Interviewer: The target is a FaeA-like family protein from Enterobacteriaceae: MKPGIDELMREYLENQKKHFGKTLFSTREIADAVGLTIYQVRGYLEMLQSSGVVEKVNSGRGRAGQWTLL

The starting minibinder is: SGVDYGELAEILDGIKVEINEKTGDFKFASDADRQKAIRELRMEISMNEPNLSDLQMKINFRPTKKTIKAFRKLRRFINGVKKVLKKVEALSQ

Designer: Every structure and every effect on binding here is computed, not measured.

Interviewer: Does A9Y in the binder enhance predicted affinity over the start?

Designer: Yes, it does, and this design becomes the parent. A9, in the binder's first helix, rests against target R63, while tyrosine also reaches G62 in the same target loop. The ring probably covers surface that a methyl group leaves bare.

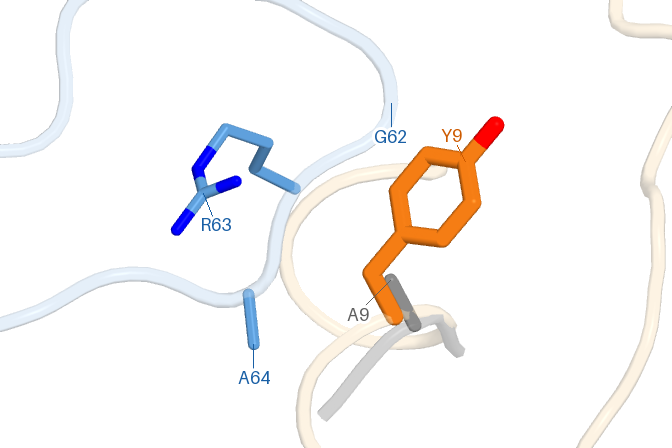
A9Y is shown near target G62, R63 and A64, with the old side chain gray, the new one orange and target residues blue. In every panel, a dashed line is a polar contact in that particular model; the text follows the consensus of the predictions, so the two can differ.

Interviewer: What is the expected outcome of E21D?

Designer: Probably unchanged binding, so the parent stays. Binder E21 sits in a loop and only grazes target G62. The shorter aspartate makes no lasting contact, but there seems to be little to lose.

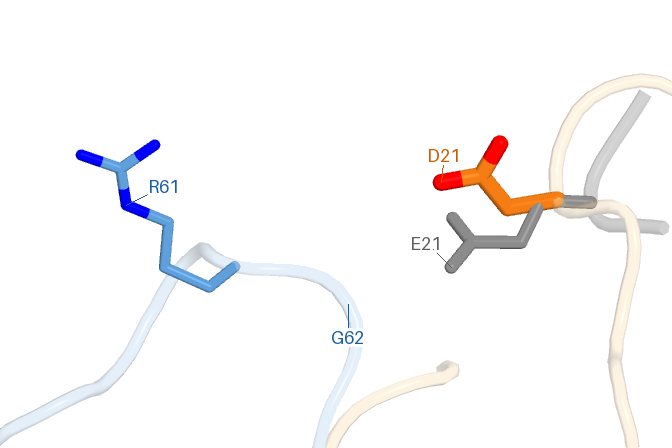
E21D is shown with target R61 and G62.

Interviewer: Would you label E7D a gain, a loss or neutral?

Designer: A predicted loss, so E7 stays. In the first helix, the glutamate lies against target R42, whereas aspartate forms a salt bridge with it. That charge pair may not repay the lost packing.

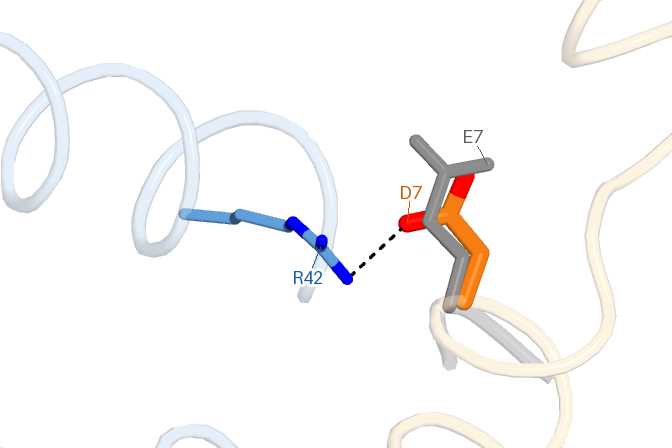
E7D is shown beside target R42.

Interviewer: Is E10Y/N51Q deleterious to binding?

Designer: Yes, severely so in the prediction, and both swaps are dropped. Binder E10 forms salt bridges with target R42 and K56 and hydrogen bonds with T27 and the G65 backbone. Binder N51, in the second helix, only brushes target Q40. The variant cannot be placed reliably, so its contacts are unknown. I suspect the loss of the acid, though the swaps are not separated.

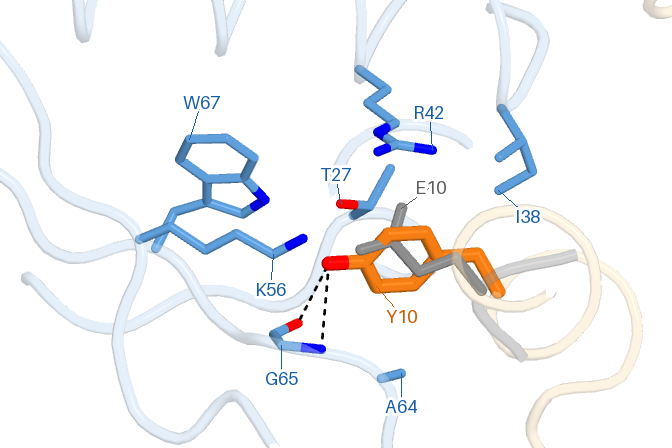
E10Y is shown among target residues including T27, R42, K56 and G65.

Interviewer: Does E21Q show enhanced affinity over the parent?

Designer: No, predicted affinity is comparable, and E21 stays. Glutamine skims target G62 just as glutamate does, which suggests that charge matters little at this edge of the interface.

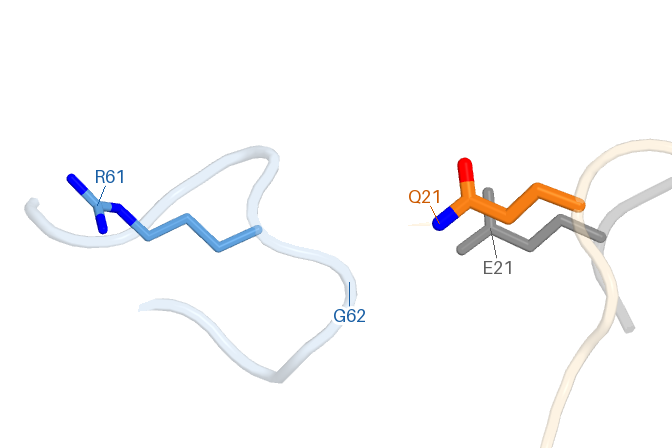
E21Q is shown with target R61 and G62.

Interviewer: What should we expect from L74H?

Designer: Probably unchanged binding, and the parent keeps leucine. From the binder's third helix, either side chain leans on target Y39. The histidine ring apparently offers an adequate surface despite being more polar.

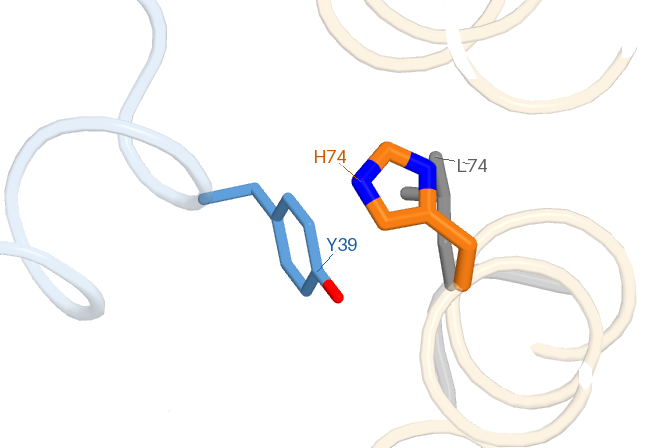
L74H is shown beside target Y39.

Interviewer: Is E10D a gain, a loss or neutral?

Designer: A predicted gain, and it joins Y9 in the parent. Aspartate keeps the salt bridge to target R42 and the hydrogen bond to the G65 backbone. It gives up the target K56 bridge and T27 hydrogen bond, but now fits against I38 as well as T27. The backbone of binder G6 also gains a hydrogen bond to target R42, so the shorter acid may let the first helix settle better.

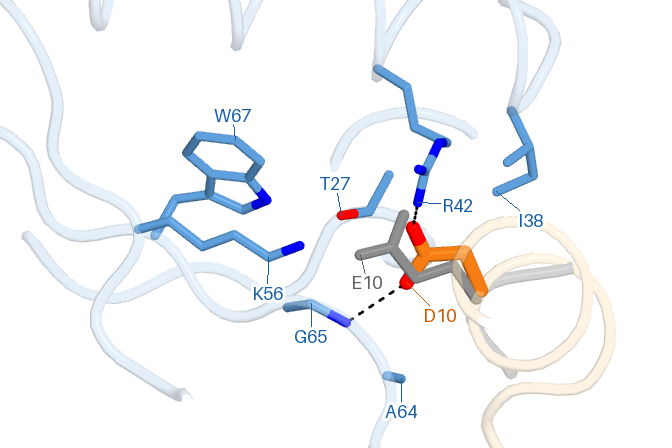
E10D is shown among target residues including T27, I38, R42 and G65.

Interviewer: Does E7A/F77Y harm binding?

Designer: No, it is predicted to help, and both swaps carry forward. Alanine still touches target R42, and tyrosine, in the third helix, meets target Y39 as phenylalanine does. Binder D4 gains a salt bridge to target R42, perhaps because removing a neighboring acid frees the arginine. Neither swap can take the credit alone.

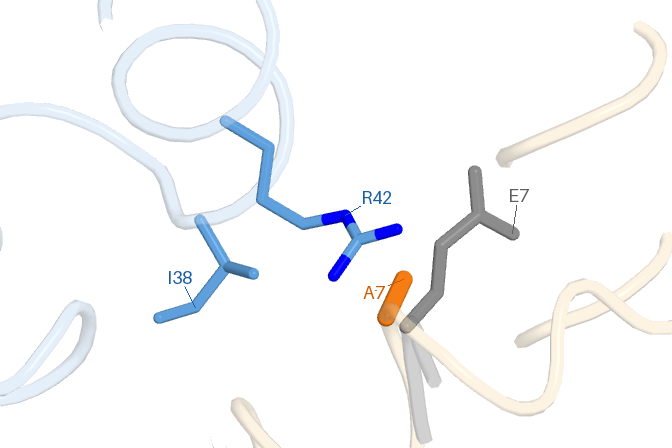
E7A is shown with target I38 and R42.

Interviewer: Does N51I/L74K enhance affinity over that parent?

Designer: No, predicted affinity is greatly diminished, and the pair is discarded. Either residue at binder position 51 only grazes target T37 and Q40, and lysine keeps leucine's contact with target Y39. However, binder N48 loses its hydrogen bond to target T37. That loss, or the cost of partly burying a charge, could contribute, but I cannot say which swap is responsible.

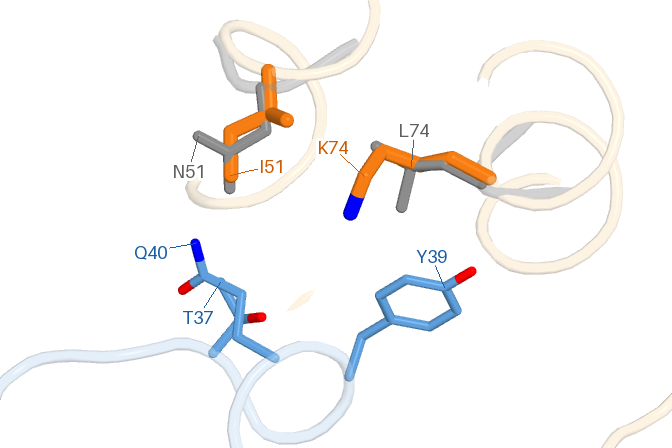
N51I/L74K is shown with target T37, Y39 and Q40.

Interviewer: What is the expected outcome of D10P/K73R?

Designer: Probably much weaker binding, so the parent stands. Proline still sits against target T27 and I38 but loses the R42 salt bridge and G65 hydrogen bond, and it may distort the binder's helix. Binder K73 hardly reaches target Y39, while arginine bridges to target E46. Any benefit from that bridge appears to be outweighed.

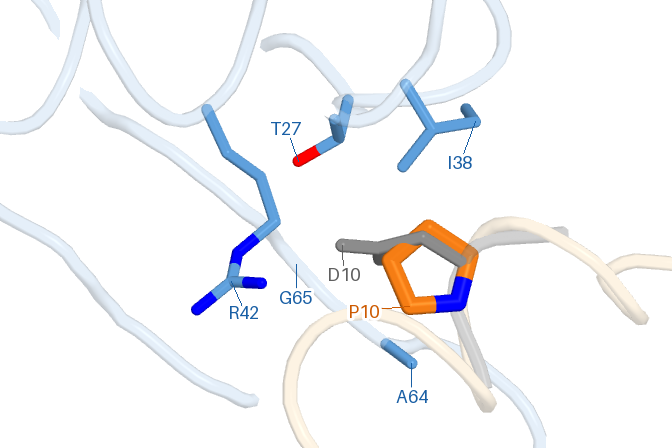
D10P is shown among target residues including T27, I38, R42 and G65.

Interviewer: How would you label M47H?

Designer: Neutral in the prediction, so M47 stays. This second-helix methionine lies across target L36 and T37, whereas histidine just brushes T37. That packing seems to contribute little.

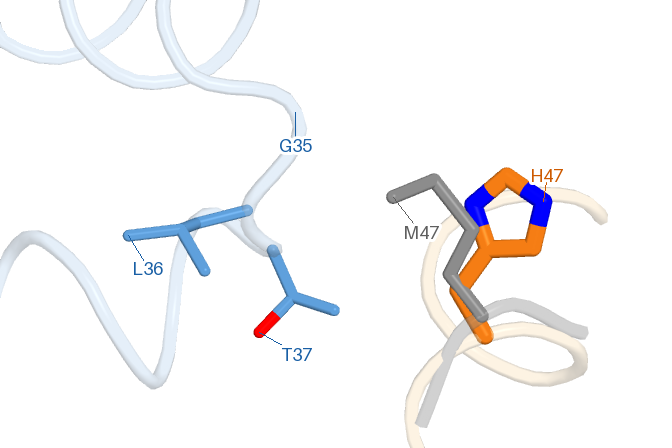
M47H is shown with target G35, L36 and T37.

Interviewer: Is D10L deleterious?

Designer: Yes, the predicted loss is large, and D10 stays. Leucine preserves packing with target T27 and I38, and its backbone gains a hydrogen bond to target R28, but the links to R42 and G65 disappear. Binder G6, A7 and Y9 lose contacts too. As a lone swap, it suggests that the carboxylate positions this whole stretch of helix.

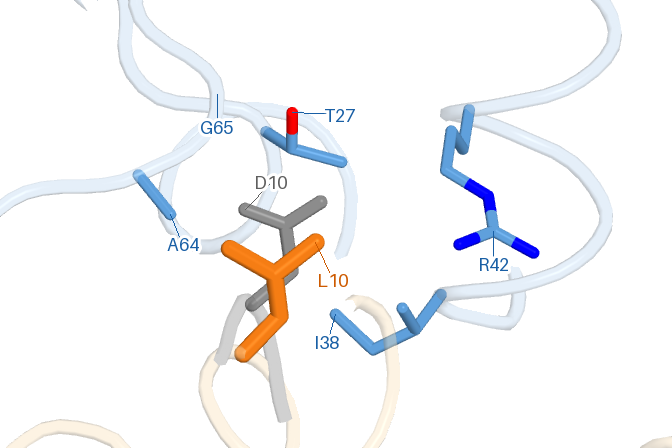
D10L is shown among target residues including T27, I38, R42 and G65.

Interviewer: Does N48H show enhanced affinity?

Designer: No, predicted affinity is diminished, and the parent keeps N48. Like asparagine, histidine touches and hydrogen bonds to target T37 from the second helix, and it also reaches target Y39 and Q40. The contacts alone do not explain the decline.

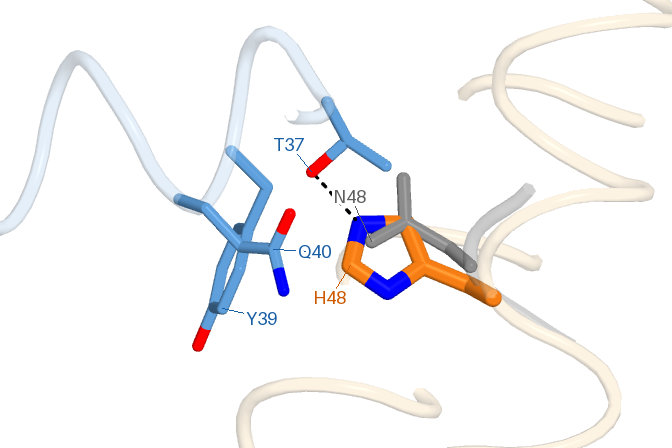
N48H is shown with target T37, Y39 and Q40.

Interviewer: What do you expect from Y77I?

Designer: Probably much weaker binding, so Y77 stays. Isoleucine still meets target Y39, but binder L74 loses its contact with that ring, and binder N48 loses its hydrogen bond to target T37. A broad aromatic side chain may support the surrounding interface in a way that a smaller, branched one cannot.

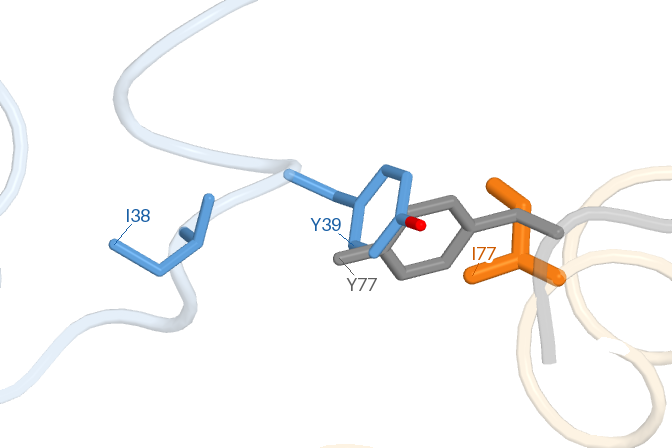
Y77I is shown with target I38 and Y39.

Interviewer: Gain, loss or neutral for M47R?

Designer: Neutral, as modelled, and it is not kept. Arginine trades methionine's packing against target L36 and T37 for a hydrogen bond to the target G35 backbone, apparently an even exchange.

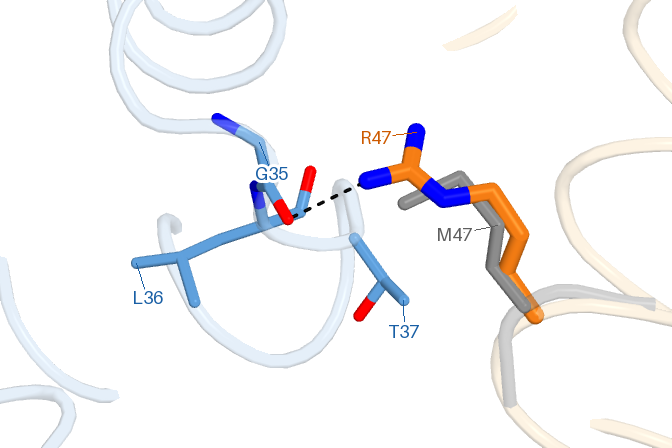
M47R is shown with target G35, L36 and T37.

Interviewer: Is I11H deleterious to binding?

Designer: Yes, strongly so in the prediction, and I11 stays. In the first helix, both residues contact target I38 and make a backbone hydrogen bond to target R28, so the contacts offer no clear cause. A polar ring may simply be a poor partner for the hydrophobic I38.

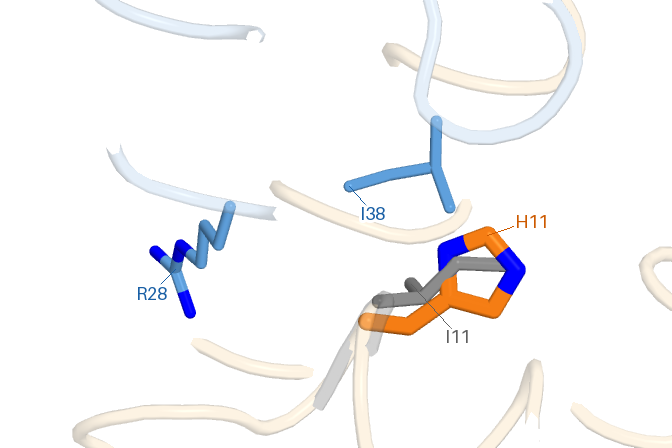
I11H is shown with target R28 and I38.

Interviewer: Does D10V/Y77L improve on the parent's affinity?

Designer: No, computed affinity falls sharply, and neither swap is kept. No dependable bound arrangement emerges, so I cannot describe new contacts. Valine removes the acid that engages target R42 and G65, and leucine removes the ring beside target Y39. Given D10L and Y77I, either could hurt.

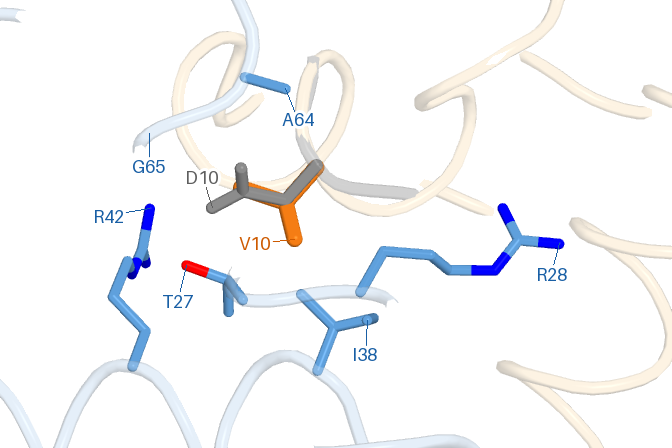
D10V is shown among target residues including T27, I38, R42 and G65.

Interviewer: What is the expected outcome of M47R/P50S?

Designer: Probably unchanged binding, so the parent stays. Here arginine retains methionine's contacts with target L36 and T37 and adds a hydrogen bond to the G35 backbone. At position 50, in the binder's second helix, neither proline nor serine has a persistent target contact.

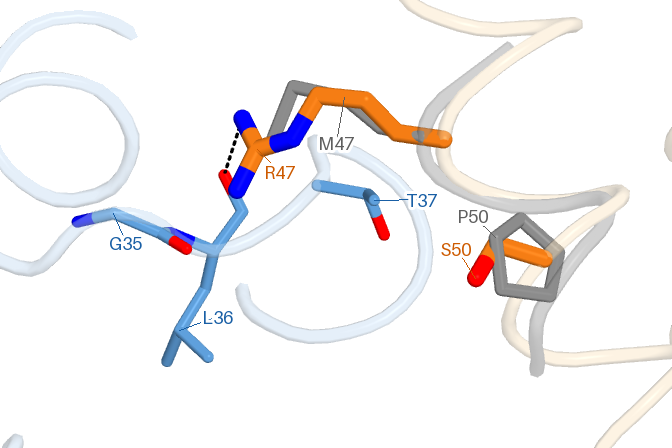
M47R/P50S is shown with target G35, L36 and T37.

Interviewer: Which design comes out best overall?

Designer: The one carrying E7A/A9Y/E10D/F77Y. It is predicted to bind far better than the start, with a confidently modelled interface. Its sequence is: SGVDYGALYDILDGIKVEINEKTGDFKFASDADRQKAIRELRMEISMNEPNLSDLQMKINFRPTKKTIKAFRKLRRYINGVKKVLKKVEALSQ

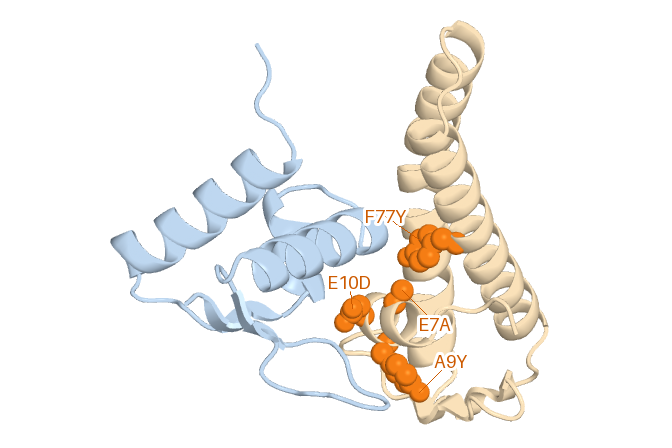
The final complex is shown with the target pale blue, the binder pale orange and the side chains that differ from the start as orange spheres.

Interviewer: What does this target want from a binder?

Designer: The predictions favor an acid at binder position 10, preferably aspartate, to engage target R42 and the G65 backbone. Around it, they favor tyrosine at 9 against target G62 and R63, and hydrophobic isoleucine at 11 against target I38. Alanine at 7 is favored together with tyrosine at 77, whose ring joins binder L74 against target Y39. At 48, asparagine suits target T37 better than histidine does.

Binder E40 pairs with target R28, and binder E44 hydrogen bonds to the backbone of target I38 and Y39, but no swap tests their importance. Binder positions 21 and 47 tolerate the replacements tried, and 74 accepts histidine.

The predictions argue against losing the acid at 10 or the ring at 77, against aspartate at 7 or histidine at 11 or 48, and against combining isoleucine at 51 with lysine at 74.